Q: What are the target and the starting binder?

A: The target is a nucleoside 2-deoxyribosyltransferase from candidate phyla bacteria: MPTIAICSSADFYEQVNEIADQLTELGYTPIVPHTAKVMKESGDYEVSHYKTWFDNADNYNKKAELMTKHFKEIEKSDSILVVNEAKHGIPNYIGPNVLMEMAIAFYLGKPIYILNELPENSAFEEELKGFMPTVLGGQLEAIQ

The binder is a nanobody, which starts as: EVQLVESGGGLVQAGGSLRLSCVASGITVEDDFLAWYRQPPGNERDWVATIDGSSILYADSVKGRFTVSRDNAKNTLYLQMNSLEPEDTATYYCWDFWNIIWGQGTLVTVSS

Predicted structure:
Amino acid sequence: MPTIAICSSADFYEQVNEIADQLTELGYTPIVPHTAKVMKESGDYEVSHYKTWFDNADNYNKKAELMTKHFKEIEKSDSILVVNEAKHGIPNYIGPNVLMEMAIAFYLGKPIYILNELPENSAFEEELKGFMPTVLGGQLEAIQ
Amino acid sequence: EVQLVESGGGLVQAGGSLRLSCVASGITVEDDFLAWYRQPPGNERDWVATIDGSSILYADSVKGRFTVSRDNAKNTLYLQMNSLEPEDTATYYCWDFWNIIWGQGTLVTVSS
């Protein structure tokens, strides 16, 4: 069963859980971020209820723990899928956390799939193109 | 094994107060990310409050009336509910972020 770690802004975690179900139907084993699993079980997709480090800087150890957990999930996966939807009017959004996850996958030689087109006018344009990702054009079936 | 056991629910008149408890085992409430949720009869589960370290966040509907605290020696999370209103009627659940586990819930009924 090929494993795919899903990388996404937390704003898209409801869609990530739906995409995980679709990947399972296609014969993959999806690995979703911990907070996406929490949101599915709680039914509470409000990001601000989970990011306590914005309220108290001592909670950045929790952010580090979440980052480390997902980096290890990427390391153990066969590939990654970046879910890049619109955020605050910016289409195909990829933020700094996802950029770091793509960098890890790239360094480890893992295939990088991106669901939608690369974001235009991104501060990270050179890095994103340098990772040489496979753009799926919205088609999960295009994953090899 | 992680377990969360809520207690302290009951019937109370509008304007009254209750304190709910969530006794934890298999985790340490001091170090964990916990939340209170409630499920009104016939409705979906609503977020009430989150506690993570010294950070405590409240839903707007309970702000100023409900207070979350913990007793680390008893490994217990508390929800102090004051100025209760009929719309606070719900089953209240303790929730653990890291283990993705609920307690069994405790019913609070607020009569007018």

Residues are numbered sequentially along each chain, not by an antibody scheme. All structures and binding effects here are computed predictions, not measurements.

Q: Where is the site?

A: It is a mostly helical surface between the target's H34 and L66, including loop residues D44 and N56. The nanobody meets it with all three CDR loops and some framework residues.

Q: The first trial is W98L, in CDR3, where the tryptophan packs against the target's H34, K62, E65 and L66. Is it true that predicted binding would be unaffected?

A: No, it would drop. Leucine only grazes H34, and is probably too small to span the surface the rings cover.

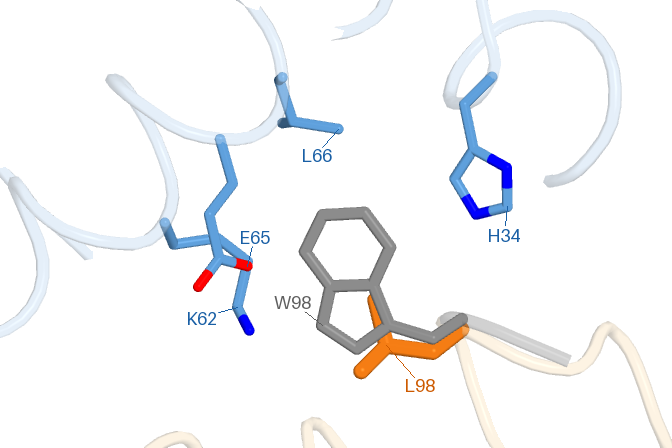
The binder's W98L by target H34, K62, E65 and L66, with the old side chain gray, the new one orange and target residues blue. The close-ups each come from a single predicted structure, whose polar contacts are dashed; the discussion ignores those that don't recur across predictions.

Q: In CDR2, S55 hydrogen-bonds to the target's D55. How does S55T look?

A: Unremarkable, with predicted binding about unchanged, so serine stays. Threonine bonds to the target's N56 and N59 instead, apparently an even trade.

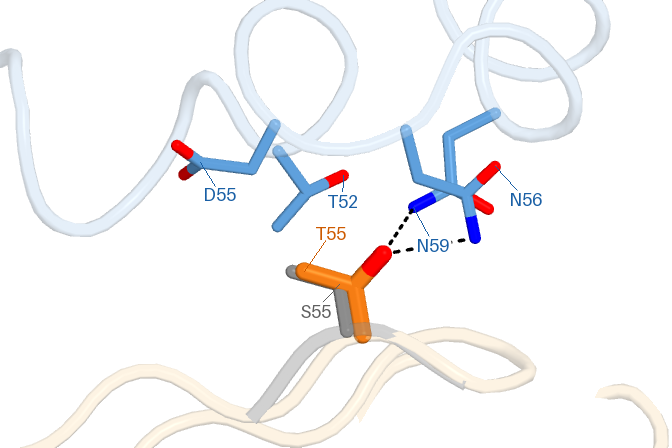
S55T with target T52, D55, N56 and N59.

Q: F97 in CDR3 packs against the target's H34, T35, V38, Y50 and L66, with a backbone hydrogen bond to H34. True or false: F97T is predicted to favor binding.

A: True, and it enters the parent sequence, the best design so far. Threonine keeps only Y50, so lost contacts alone would suggest the opposite. Perhaps a smaller residue lets the loop settle more comfortably.

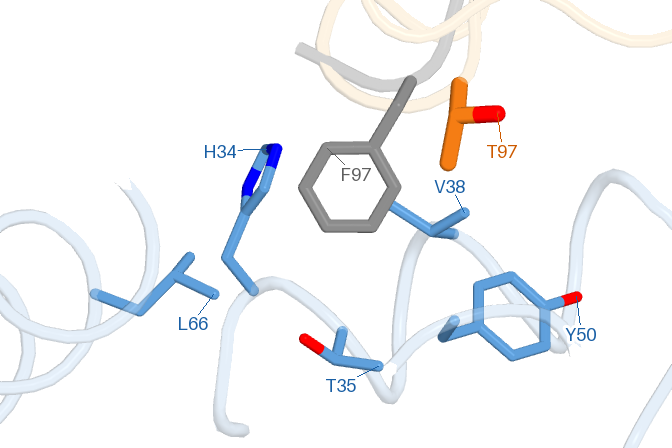
F97T with target H34, T35, V38, Y50 and L66.

Q: L57 in CDR2 now only brushes the target's S48, T52 and D55. Will L57K let the binder engage more strongly?

A: Yes, more strongly in the prediction, and it is carried forward. Lysine forms a salt bridge with the target's D55 and hydrogen-bonds to the backbone of its S48 and K51. A long, positive side chain likely suits this polar patch better than a hydrocarbon.

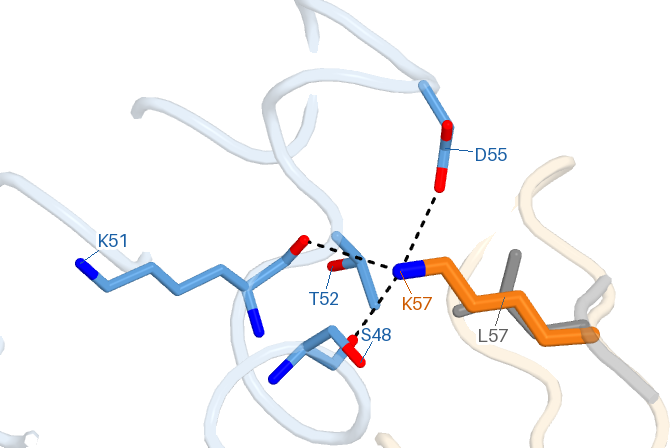
L57K with target S48, K51, T52 and D55.

Q: The binder's W98 now lies against the target's T35, V38, K62 and L66, with a backbone bond to H34. Is it true that W98Y would leave predicted binding unaffected?

A: No, it would drop sharply. Tyrosine keeps the backbone bond and both touches and hydrogen-bonds to K62, but loses T35, V38 and L66. As with leucine, the smaller side chain seems unable to replace tryptophan's broad packing.

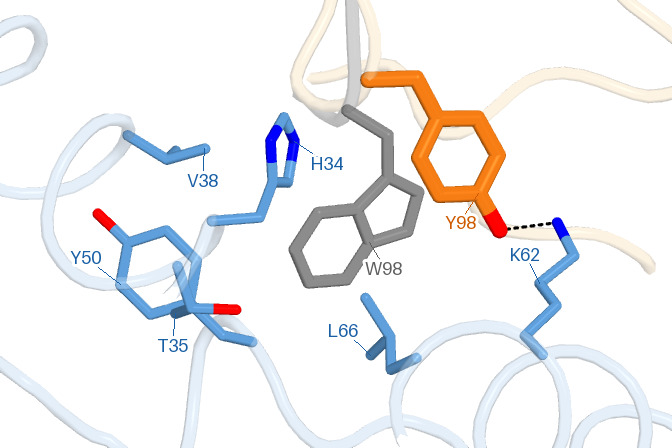
W98Y with target H34, T35, V38, K62 and L66.

Q: D52 in CDR2 packs against the target's T52 and hydrogen-bonds to both T52 and N59. How does D52N look?

A: Very poor; predicted binding deteriorates greatly. Asparagine retains bonds to both partners, but a backbone bond to N59 goes, and the binder's F33 and W98 lose some packing. Aspartate's charge may help position this region, since the target's K62 is nearby.

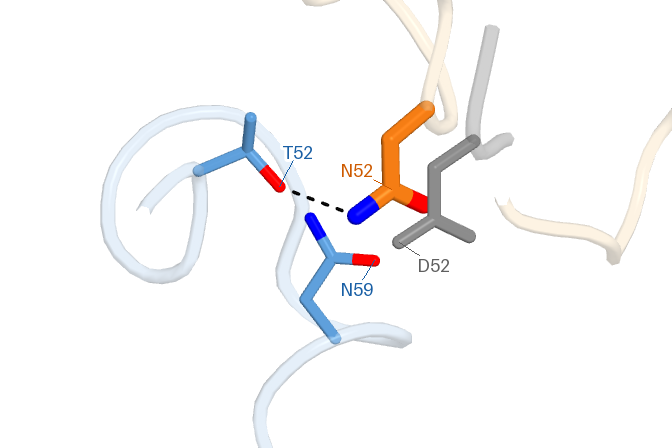
D52N with target T52 and N59.

Q: T50 in CDR2 makes only glancing contact with the target's H49. True or false: relative to the parent sequence, T50H would favor predicted binding.

A: True, so it is kept. Histidine packs against the target's H49 and T52 and hydrogen-bonds to the H49 backbone, although the binder's K57 loses its bond to S48. The polar ring probably fills space that threonine leaves open.

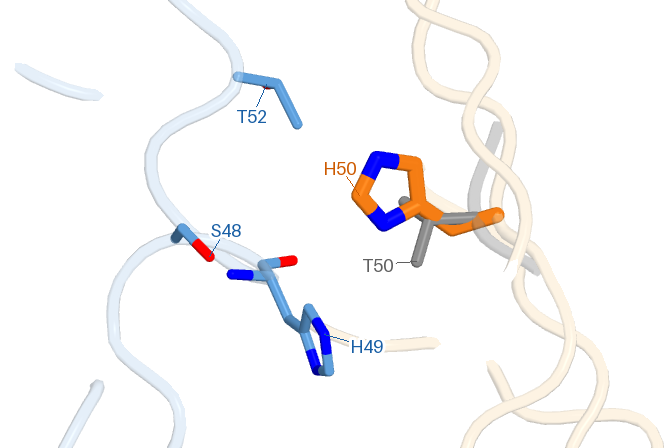
T50H with target S48, H49 and T52.

Q: With H50 in the binder, D52 still bonds to the target's T52 and N59. Will D52N strengthen engagement in this setting?

A: No, the predicted engagement is weaker. Asparagine keeps T52 and the backbone bond to N59, but loses the other N59 bond. Two setbacks in different backgrounds suggest that the carboxylate itself matters.

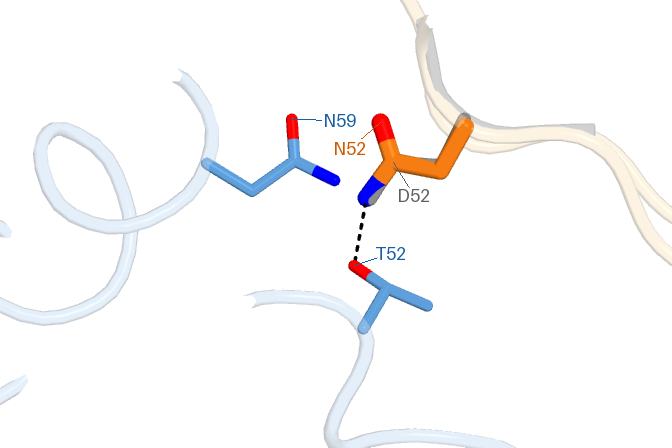
D52N in the H50-containing binder, with target T52 and N59.

Q: The binder's S55 rests against the target's T52 and bonds to its D55. Is it true that S55N would leave binding unaffected?

A: No, binding is predicted to fall. Asparagine makes the same contacts, so they do not explain the decline.

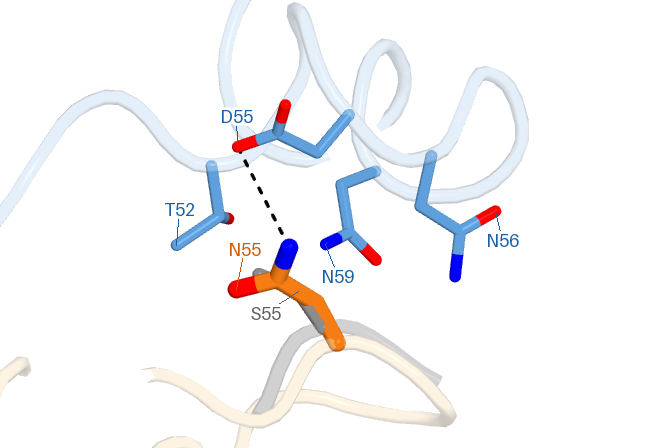
S55N with target T52, D55, N56 and N59.

Q: How does S55E look, replacing that same serine beside the target's T52 and D55?

A: Very poor, with a large predicted loss. Glutamate still touches T52, but the hydrogen bond gives way to a negative charge close to the target's D55. Repulsion is the likely cause.

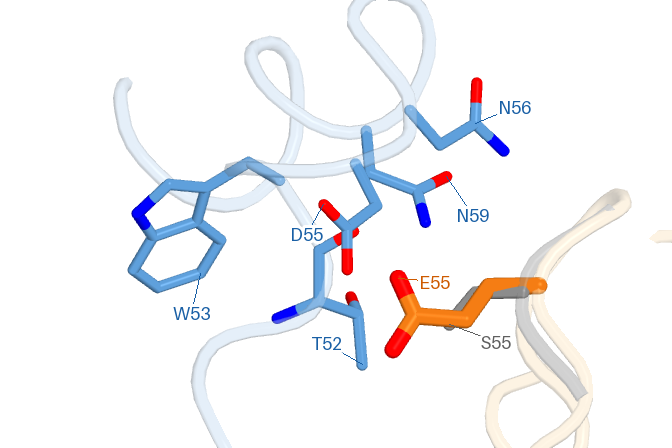
S55E with target T52, W53, D55, N56 and N59.

Q: S54 in CDR2 hydrogen-bonds to the target's N56. True or false: S54W would favor binding.

A: False; it is expected to disfavor binding. Tryptophan lies against N56 without the hydrogen bond, and packing on a polar loop residue seems a poor replacement.

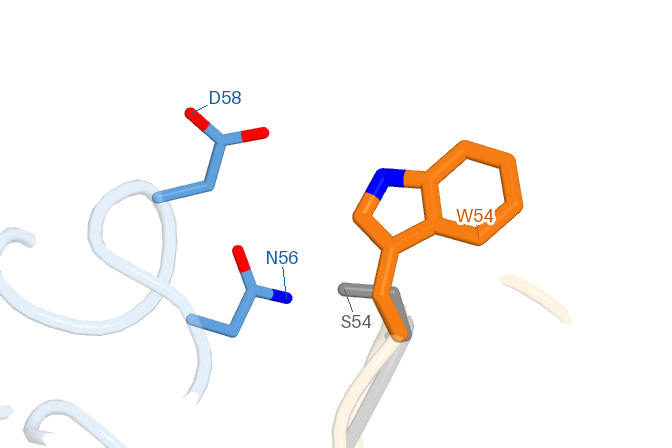
S54W with target N56 and D58.

Q: W95 in CDR3 packs against the target's E41 and S42. Will W95N give a stronger hold?

A: No, a much weaker one is predicted. Asparagine finds no consistent target contact, while the binder's S55 loses T52 and D55 and its W98 loses K62. The large ring may brace the wider interface.

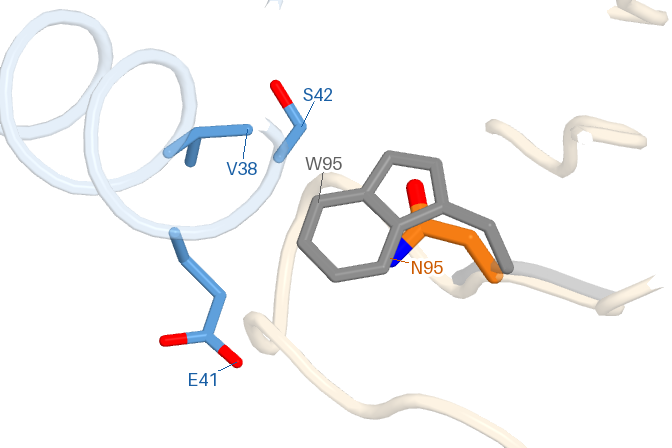
W95N with target V38, E41 and S42.

Q: F33 in CDR1 lies against the target's Y50 and T52. Is it true that F33M would leave predicted binding unaffected?

A: Yes, essentially, and the parent sequence keeps phenylalanine. Methionine touches both partners, and the binder's W98 also reaches Y50. Hydrophobic bulk appears sufficient here without an aromatic ring.

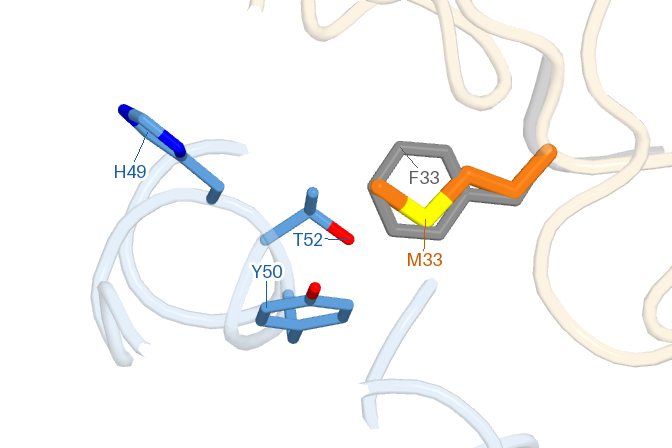
F33M with target H49, Y50 and T52.

Q: I100 in CDR3 packs against the target's H34, K37, V38 and E41. How does I100R look?

A: Poor; modelled binding deteriorates. Arginine keeps K37 and V38 and forms a salt bridge with E41, but loses H34, and the binder's W102 loses its hydrogen bond to E41. The new charge pair apparently does not repay what it displaces.

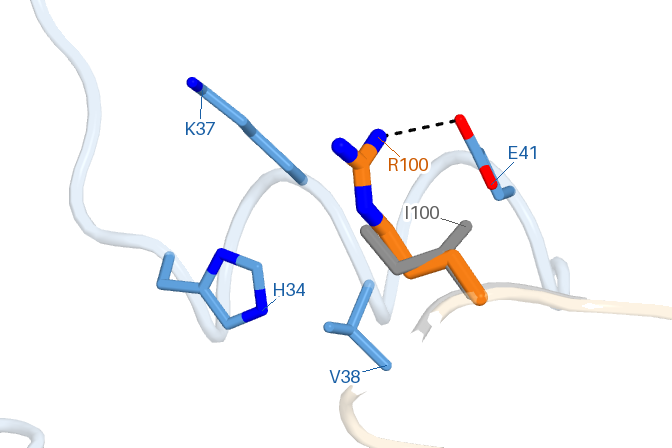
I100R with target H34, K37, V38 and E41.

Q: The binder's T97 touches only the target's Y50. True or false: T97L would favor binding.

A: False; it would strongly disfavor predicted binding. Leucine adds V38, but the binder's W98 loses T35, its W95 loses S42 and its S55 loses T52. Since threonine also outperforms phenylalanine, a larger hydrophobic residue here may push its neighbors out of place.

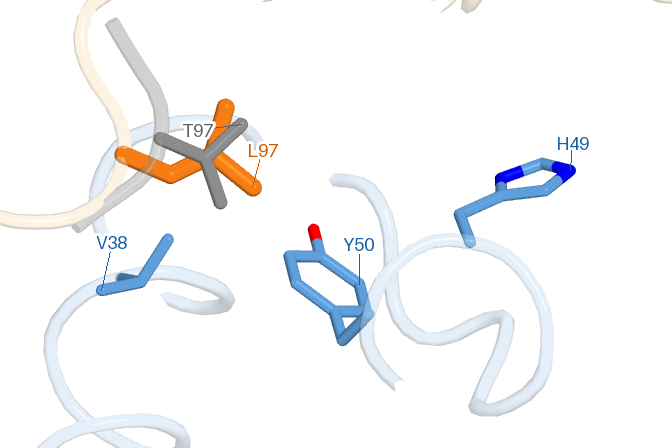
T97L with target V38, H49 and Y50.

Q: Which design is best overall?

A: The one carrying F97T, L57K and T50H. It is predicted to bind far better than the start, with a confidently modelled interface: EVQLVESGGGLVQAGGSLRLSCVASGITVEDDFLAWYRQPPGNERDWVAHIDGSSIKYADSVKGRFTVSRDNAKNTLYLQMNSLEPEDTATYYCWDTWNIIWGQGTLVTVSS

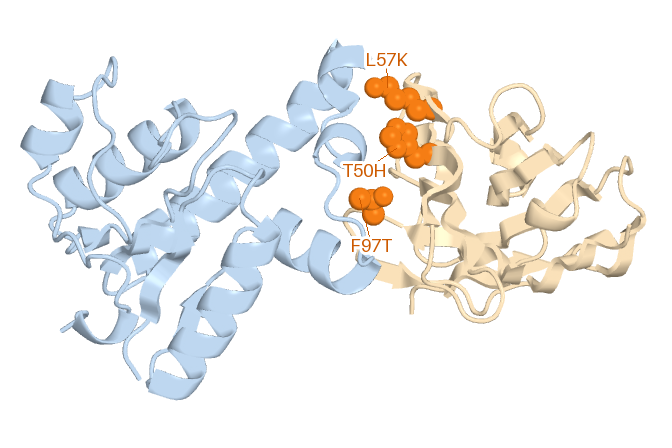
The final complex, with the target pale blue, the binder pale orange and side chains that differ from the start as orange spheres.

Q: What does this target want from a binder?

A: In CDR3, the predictions favor broad and hydrophobic side chains around a small residue: W95 against the target's E41 and S42, W98 across its T35, V38, K62 and L66, and I100 beside its H34 and V38, with compact T97 at its Y50. In CDR1, phenylalanine or methionine serves at position 33.

In CDR2, they favor polar partners: H50 at the target's H49, D52 at its T52 and N59, S54 at its N56, serine or threonine at position 55, and K57 paired with its D55. Framework residues Y37, W47 and W102 also contact the target, but are untested.

The predictions disfavor shrinking W95 or W98, neutralizing D52, putting larger hydrophobic residues at 54 or 97, and placing asparagine or especially glutamate at 55. They also warn against chasing a new contact, such as arginine's salt bridge at 100, at the cost of existing ones.